Mutations in a Three-Helix Minibinder Against a Bacterial NAD-Binding Domain

The surface that this binder covers is a greasy patch with a polar edge. At its floor, the ends of several strands expose valine, isoleucine, alanine and phenylalanine side chains. Beside them runs a helix that presents leucine, isoleucine and methionine, and around the rim sit arginines, histidines, threonines, a serine and an aspartate. The target is the aspartate/homoserine dehydrogenase NAD-binding domain-containing protein from Bacteria, and the binder is a minibinder of 90 residues built from three helices. The structures and the effects on binding described here are all computed by prediction models; none has been measured in a laboratory.

Target sequence: MTEHNIAIVGLGRVGTVFLQRMLARREEGVNIVRVAQLSKTDGLKMAEEAGLPTGTIDDIVAEGSGVDVIFDLTGSPDVRQQLREKLAAAGNRHTVIAPESIARLMWTLMETGEDLPEVHAAGGY

Starting binder sequence: MSKELVKELIEELKSLAKAMGDKRAEELLEEILEEYLKEMKENDESRVVKQIAKELKFIFNFAVDKSDYEDEYEEIEKLIEELEKIAEKQ

Here is the predicted structure of the unmutated complex.
């Protein structure tokens, strides 16, 4: 079984819905290495209750090549730039940062024509 | 050329989405192609192509039921492998 090691940055409304689906398909070869969220959201609580490691984007970068894809679901160009810079500073040429559009494509393919919500949670990413 | 291969891969993915009746996926794939082409123009093409291959391989392997779309799957898999070979070429 080929495992796909992912991290999720941003557990607002979009990220929480995405996380919920990924947890439901955990046994299909997706390993959620860590999630990052600054404020308390329903998604952060869900991640903690599922036993997932939580933390900051620095913690995710510290996982190194153990992360294949980082899903940046914050809607923040600043977060995307920070992730890009931190991976480069770490010399990581393996990990890719997937934008929200990729998460939306995955969602609609899995749910045939449904899309993720357009708004991010207040008080966080 | 890697640009032409990315376009071909997106077109094959759009054909798959159309076969699935997923109009939203077709729309997203157009947006994603525009993003990919912009990134390739503005950045290190080798890095961007590697990113594209990983993103689409992940989606393709995880989000799409292979048993329902074998012919489409085979063509897409071939294109992803070609893209991966280009990305490894330095």
């Amino acid at each position: 079984m080929t495992e796909h090691n992912i991290a999720i940055v941003g557990l607002g409304r979009v990220g929480t819905v995405f996380l919920q689906r990924m947890l439901a398909r955990r046994e299909e070869g997706v390993n959620i290495v860590r999630v990052a969220q600054l404020s308390k959201t329903d998604g952060l609580k869900m991640a903690e209750e599922a036993g997932l490691p939580t933390g900051t984007i620095d913690d995710i970068v510290a996982e190194g090549s153990g992360v294949d894809v980082i899903f940046d679901l914050t809607g923040s160009p600043d977060v995307r730039q920070q992730l890009r810079e931190k991976l480069a500073a770490a010399g990581n040429r393996h990990t890719v940062i997937a934008p929200e559009s990729i998460a939306r494509l995955m969602w609609t393919l899995m749910e045939t024509g449904e899309d993720l919500p357009e708004v991010h949670a207040a008080g966080g990413y | 050329m890697s640009k032409e291969l990315v376009k071909e891969l997106i077109e094959e993915l759009k054909s798959l989405a159309k076969a699935m009746g997923d109009k939203r996926a077709e729309e997203l794939l157009e947006e994603i192609l525009e993003e990919y082409l912009k990134e390739m123009k503005e950045n290190d093409e080798s890095r961007v192509v590697k990113q594209i291959a990983k993103e689409l391989k992940f989606i393709f392997n995880f989000a799409v039921d292979k048993s329902d779309y074998e012919d489409e799957y085979e063509e897409i898999e071939k294109l992803i492998e070609e893209l991966e070979k280009i990305a490894e070429k330095q």

In the starting model, helices 2 and 3 of the binder do most of the work. Binder Leu28, Leu29 and Ile32 on helix 2 lie against target Leu105 and its neighbors, while Phe58, Ile59 and Phe62 on helix 3 reach the strand floor and target Met106. Binder Asp22 and Arg24 hold the polar edge near target Thr108 and Asp115. Each variant below is compared with the best design so far, which at the outset is the starting design.

The first variant carries N61L, near the end of helix 3. Asn61 makes only slight contact with target His4. In the event of this mutation, affinity for the target will probably stay put, so the starting design remains the reference. Leu61 rests on target Met1 instead, and a small hydrophobic contact at the border of the site may simply be worth little.

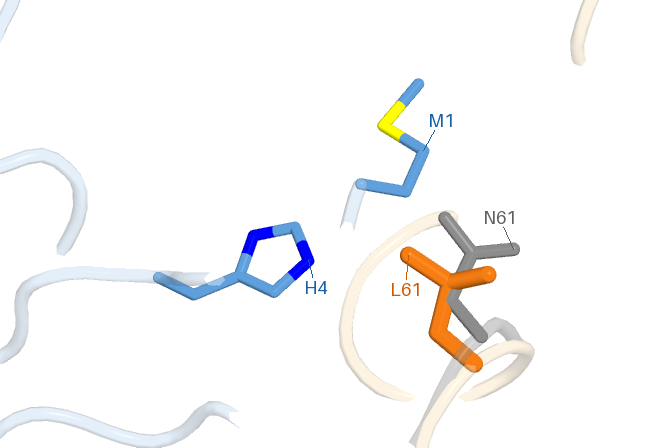
Close-up of N61L with target Met1 and His4; the old side chain is gray, the new one orange and the target's residues blue. The close-ups each come from a single predicted structure, whose polar contacts are dashed; the discussion ignores those that don't recur across predictions.

The next mutation is E35D, in the middle of helix 2, where Glu35 hydrogen-bonds to target Ser101. In the predictions, E35D appears to be neutral, and it is not carried forward. Asp35 has no steady contact with the target, probably because its side chain is one carbon shorter. Elsewhere, the backbone of binder Phe62 gains a hydrogen bond to target Arg25. The hydrogen bond to Ser101 therefore seems dispensable in the model.

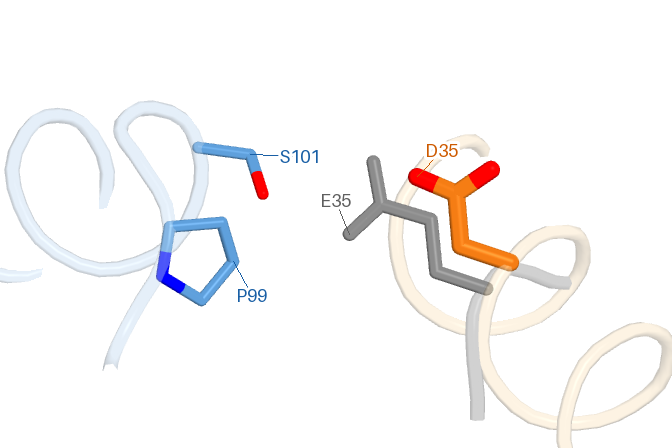
Close-up of E35D with target Pro99 and Ser101.

E55L falls in helix 3, over the strand floor. Glu55 lies against target Ala98 and Ile102, two hydrophobic residues that offer its charge no partner. With E55L, the predicted affinity for the target improves, and this variant becomes the best design so far. Leu55 keeps both contacts and adds target Val69 and Val96. The likely reason is that an uncharged, greasy side chain suits a greasy surface better than a carboxylate does. There are smaller changes as well: binder Arg24 now touches target Thr108, Phe60 touches Leu109, and Arg47 no longer sits close to the like-charged Arg84 of the target.

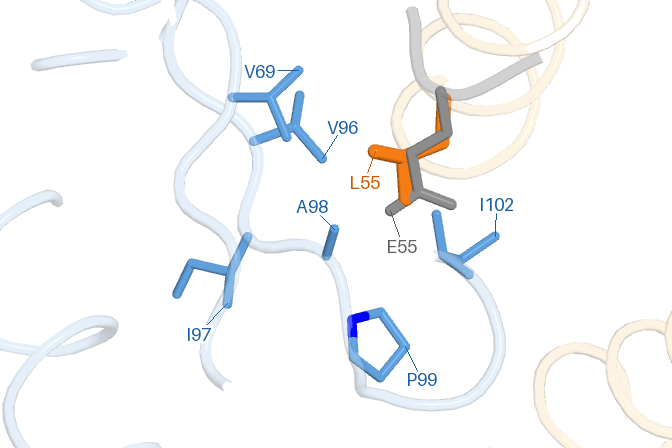
Close-up of E55L with target Val69, Val96, Ile97, Ala98, Pro99 and Ile102.

A25G sits at the start of helix 2. Ala25 lightly touches target Leu105, Thr108 and Leu109. In the event of this mutation, affinity for the target will probably stay put, and the E55L design remains the best so far. Gly25 keeps the light contacts with Leu105 and Thr108 but not the one with Leu109, and binder Asp22 and Phe60 each lose a contact, with target Thr112 and Leu109 respectively. The methyl group removed is small, which may be why so little changes.

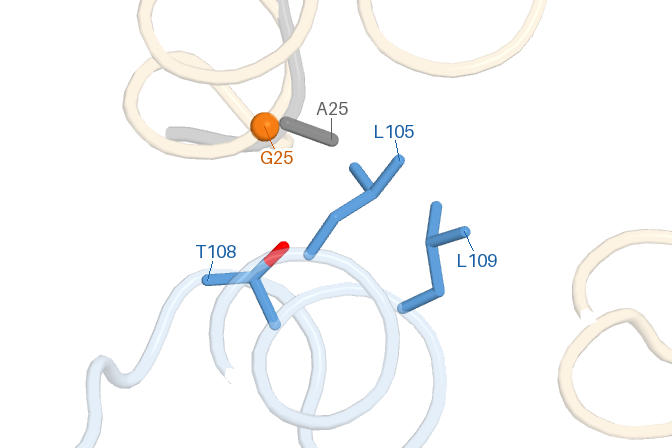
Close-up of A25G with target Leu105, Thr108 and Leu109.

A63V lies in the loop after helix 3, where Ala63 rests on target Leu109. In the predictions, A63V appears to be neutral, and Ala63 stays. Val63 reaches target Met106 and Met110 as well as Leu109, yet binder Phe62 gives up its own contact with Met110. The gain in one side chain may be offset by the loss in its neighbor.

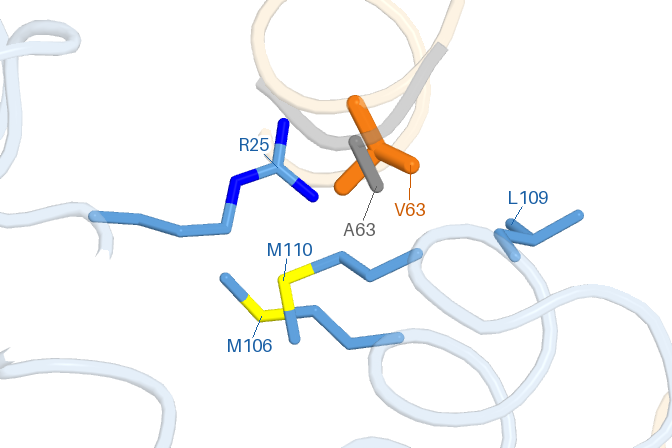
Close-up of A63V with target Arg25, Met106, Leu109 and Met110.

L55F returns to position 55 on helix 3, where Leu55 now packs against target Val69, Val96, Ala98 and Ile102. With L55F, the predicted affinity for the target worsens by a large margin, and Leu55 is kept. Phe55 touches everything that Leu55 touched and adds target Ile97 and Pro99, while binder Phe60 loses Leu109. More contacts here go with a much poorer prediction. A plausible reading is that the aromatic ring is too bulky for the space, although the contact list alone does not prove it.

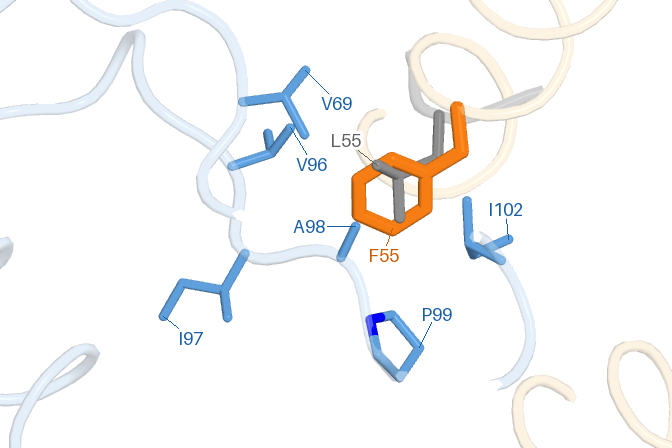
Close-up of L55F with target Val69, Val96, Ile97, Ala98, Pro99 and Ile102.

R24Q is at the start of helix 2. Arg24 forms a salt bridge with target Asp115 and also touches Thr108 and Gly113. In the event of this mutation, affinity for the target will probably stay put, and the best design so far keeps Arg24. Gln24 still touches Asp115, but the salt bridge and the other two contacts are gone. A salt bridge at the rim of a site may add little, since both charges are also well served by water.

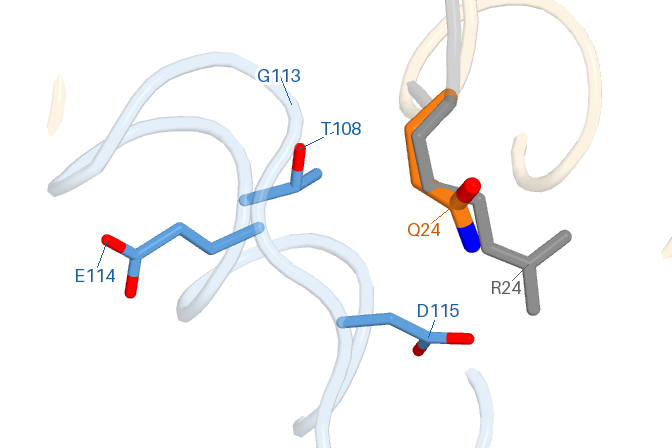
Close-up of R24Q with target Thr108, Gly113, Glu114 and Asp115.

L28Y is one turn further along helix 2, where Leu28 packs against target Arg104 and Leu105. In the predictions, L28Y appears to be neutral, and the variant is set aside. Tyr28 holds both contacts and adds a hydrogen bond to target Asp115. The position seems able to take a larger, partly polar side chain, but the extra bond brings no predicted benefit.

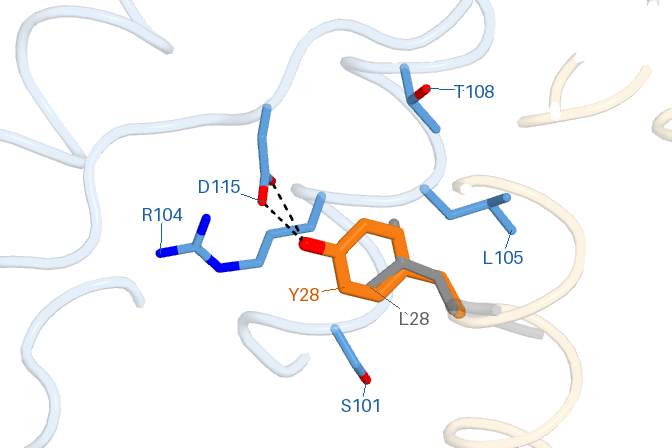
Close-up of L28Y with target Ser101, Arg104, Leu105, Thr108 and Asp115.

D22K changes the loop between helices 1 and 2. The side chain of Asp22 hydrogen-bonds to target Thr108 and to the backbone of Gly113, and it lies against Thr108 and Thr112. With D22K, the predicted affinity for the target is maintained, so Asp22 stays in place. Lys22 trades the old bonds for hydrogen bonds to the backbones of target Thr108 and Glu111. Even a reversal of charge is tolerated here, perhaps because either side chain can find a polar partner.

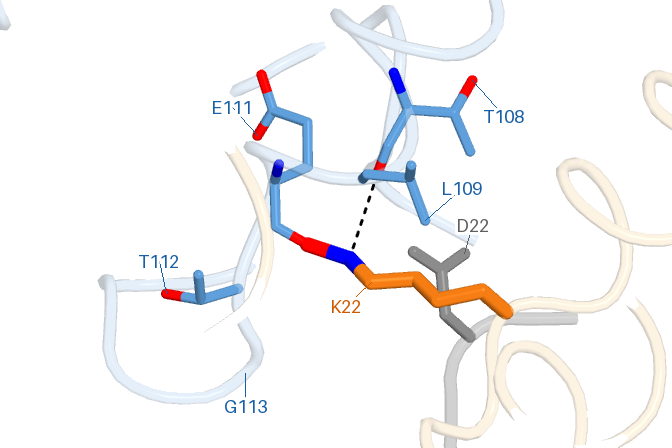
Close-up of D22K with target Thr108, Leu109, Glu111, Thr112 and Gly113.

E39D is near the end of helix 2, where Glu39 makes a salt bridge with target Arg84. In the event of this mutation, affinity for the target will probably stay put, and Glu39 is retained. Asp39, with its shorter side chain, makes no steady contact with the target. As with Arg24, losing a charged pair costs nothing that the prediction can see.

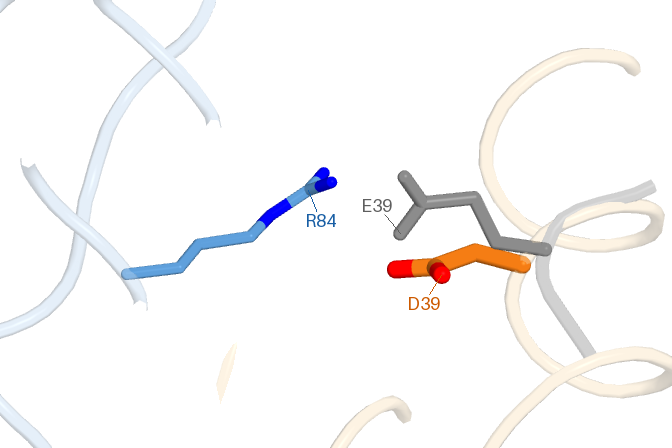
Close-up of E39D with target Arg84.

F62H is at the end of helix 3. Phe62 packs against target Met22, Val30, Met106 and Met110. In the predictions, F62H appears to boost binding, and the variant carrying both E55L and F62H is now the best design so far. His62 touches target His4, Gly29 and Val30, leaving the three methionines. Around it, binder Phe58 gains Val30, Ala63 gains Met106 and Ala25 gains Leu109, while Ile59 loses Met106 and Phe60 loses Leu109. A smaller, more polar ring may fit this edge better, but the contacts shift in both directions and do not settle the cause.

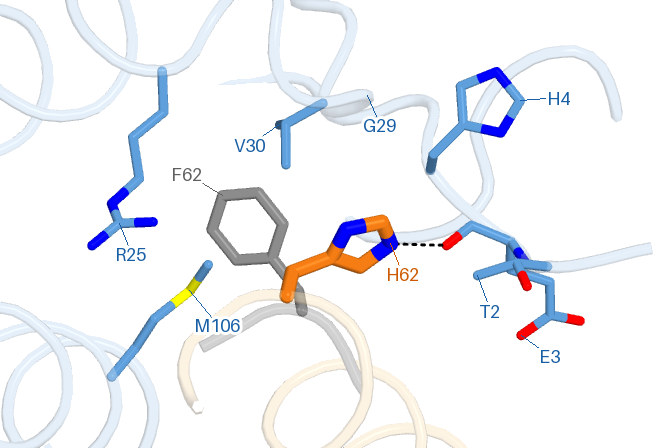
Close-up of F62H with target Thr2, Glu3, His4, Arg25, Gly29, Val30 and Met106.

I32Q is in the middle of helix 2, where Ile32 packs against target Ser101, Ile102 and Leu105. With I32Q, the predicted affinity for the target worsens by a large margin, and Ile32 remains. Gln32 hydrogen-bonds to Ser101 and touches Pro99, but its contacts with Ile102 and Leu105 are lost. The whole binder also shifts on the target: Arg24 gives up its salt bridge with Asp115 and ends up near the like-charged Arg104, and Asp22 loses its bond to the backbone of Gly113. Placing a polar amide where a greasy side chain was buried is the likely root of the trouble.

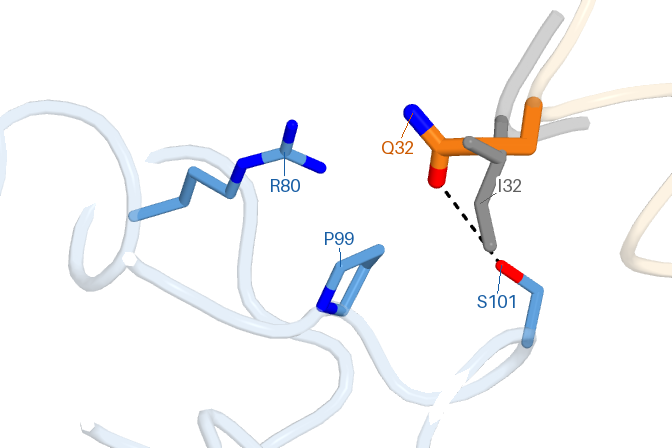
Close-up of I32Q, with the old binder laid onto the new pose, and target Arg80, Pro99 and Ser101.

I59V is on helix 3, where Ile59 packs against target Ile102 and Leu105. In the event of this mutation, affinity for the target will probably stay put, and Ile59 is kept. Val59 holds Leu105 and exchanges Ile102 for Met106, while binder Arg24, Glu35 and Phe60 gain contacts with target Gly113, Pro99 and Leu109. The two side chains are both branched and hydrophobic and differ by one carbon, so a small effect is unsurprising.

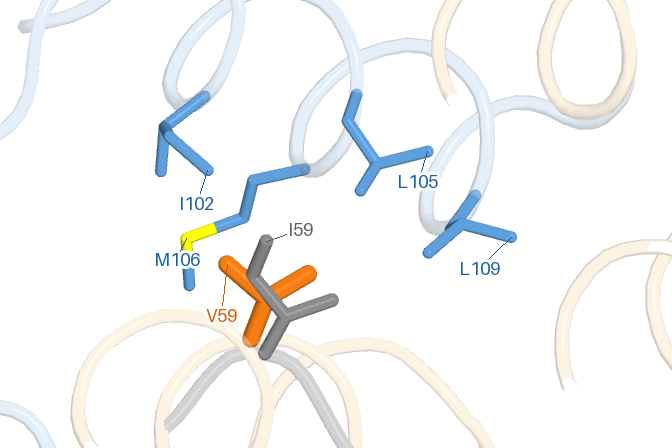
Close-up of I59V with target Ile102, Leu105, Met106 and Leu109.

Q51R is also on helix 3, where Gln51 rests on target Val96. In the predictions, Q51R appears to compromise binding, and Gln51 stays. Arg51 rests on the same valine, so the contacts do not explain the loss. One possibility is that a larger, charged side chain pays more to sit beside a hydrophobic residue.

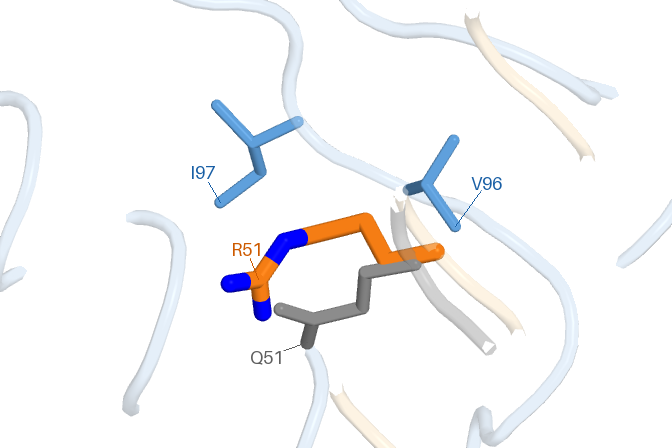
Close-up of Q51R with target Val96 and Ile97.

L55V tests position 55 again, with Leu55 on target Val69, Val96, Ala98 and Ile102. With L55V, the predicted affinity for the target worsens, and Leu55 holds its place. Val55 keeps Ala98 and Ile102 but no longer reaches Val69 or Val96, although binder Ile59 gains Met106. The shorter side chain probably leaves part of the strand floor uncovered.

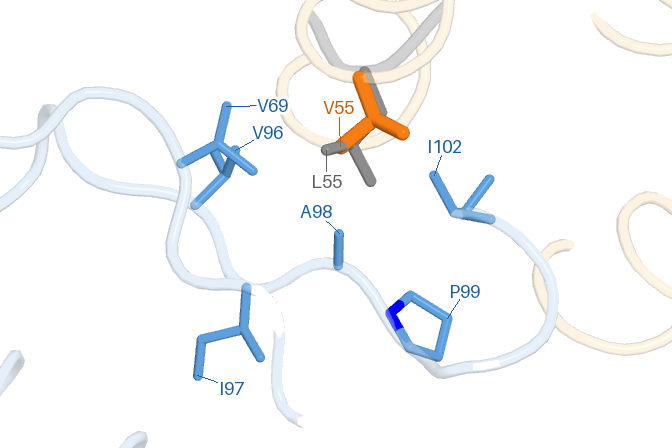
Close-up of L55V with target Val69, Val96, Ile97, Ala98, Pro99 and Ile102.

L28V revisits helix 2, where Leu28 packs against target Arg104 and Leu105. In the event of this mutation, affinity for the target will probably stay put, and the best design so far is unchanged. Val28 keeps both contacts, which fits the small effect. Nearby, binder Arg24 comes close to the like-charged Arg104, and Asp22 no longer packs against Thr108.

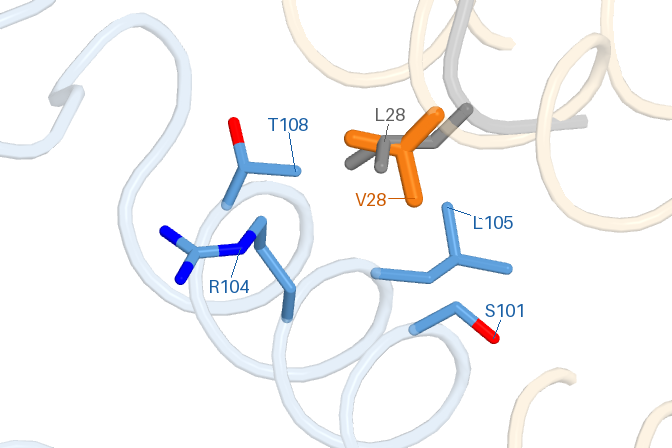
Close-up of L28V with target Ser101, Arg104, Leu105 and Thr108.

D22N goes back to the loop before helix 2, where Asp22 bonds to target Thr108 and the backbone of Gly113. In the predictions, D22N appears to be neutral, and Asp22 is retained. Asn22 hydrogen-bonds to both the side chain and the backbone of Thr108, but not to Gly113. The negative charge seems unnecessary, in line with the result for lysine.

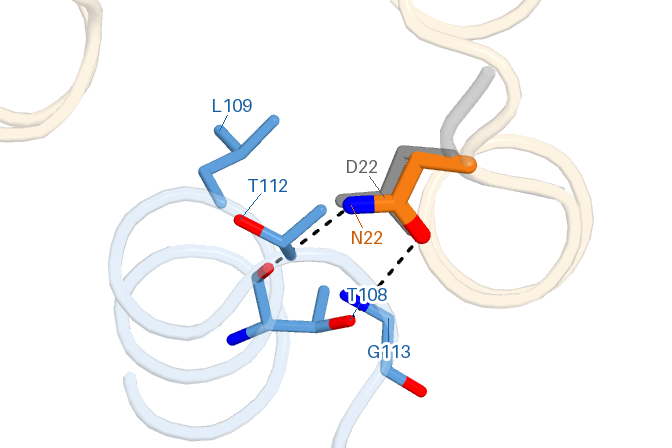
Close-up of D22N with target Thr108, Leu109, Thr112 and Gly113.

L55Q puts an amide at position 55 in place of the leucine that covers target Val69, Val96, Ala98 and Ile102. With L55Q, the predicted affinity for the target worsens, and Leu55 is kept. Gln55 still touches Ala98 and Ile102 and gains a hydrogen bond to the backbone of Ile97, but it loses both valines. One hydrogen bond probably does not repay the lost hydrophobic cover.

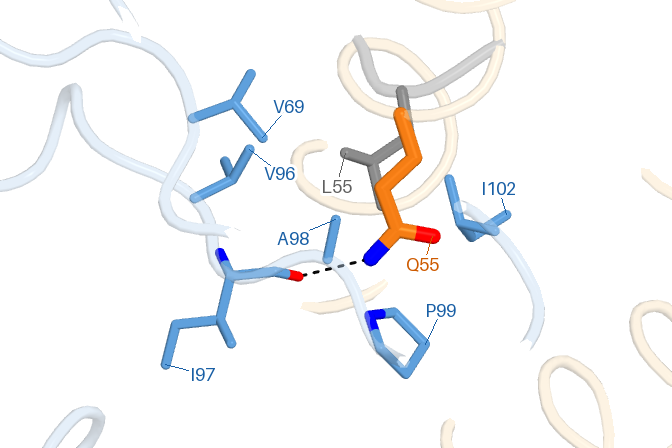
Close-up of L55Q with target Val69, Val96, Ile97, Ala98, Pro99 and Ile102.

The overall best design is therefore the starting sequence with two mutations, E55L and F62H. It is predicted to bind far better than the starting design, and its modelled interface is a confident one, though whether it binds in reality is unknown.

Final binder sequence: MSKELVKELIEELKSLAKAMGDKRAEELLEEILEEYLKEMKENDESRVVKQIAKLLKFIFNHAVDKSDYEDEYEEIEKLIEELEKIAEKQ

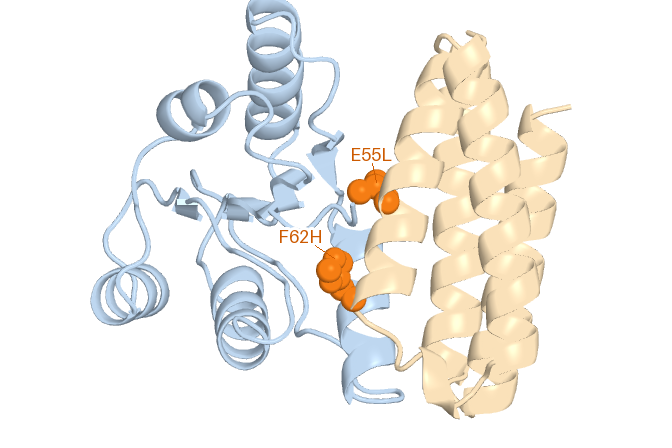
The whole final complex, with the target in pale blue, the binder in pale orange, and the side chains that differ from the start, Leu55 and His62, as orange spheres.

Taken together, the predictions favor a binder that puts hydrophobic side chains of the right size over the center of this site. Position 55 is the most demanding one examined. It faces target Val69, Val96, Ala98 and Ile102, and it wants leucine: glutamate and glutamine are too polar, valine falls short of the two valines, and phenylalanine, probably too bulky, does worst despite its many contacts. Position 32, facing target Ile102 and Leu105, also favors a greasy residue, since glutamine there goes with a large predicted loss and a shifted pose. Position 59 accepts either isoleucine or valine.

At the edges, the lessons are softer. Position 62, near target His4 and Val30, prefers histidine to phenylalanine, for reasons the contacts leave open. Position 51, over target Val96, favors glutamine and is best not given an arginine. Position 28 takes leucine, valine or tyrosine, and position 22 takes aspartate, asparagine or lysine, with little predicted change. The polar contacts of Arg24, Glu35 and Glu39 can each be lost singly at no visible cost, though losing them together is untested. The predictions thus favor spending effort on a close hydrophobic fit at the center before adding polar contacts at the rim, and they warn against judging a mutation by the number of contacts it gains.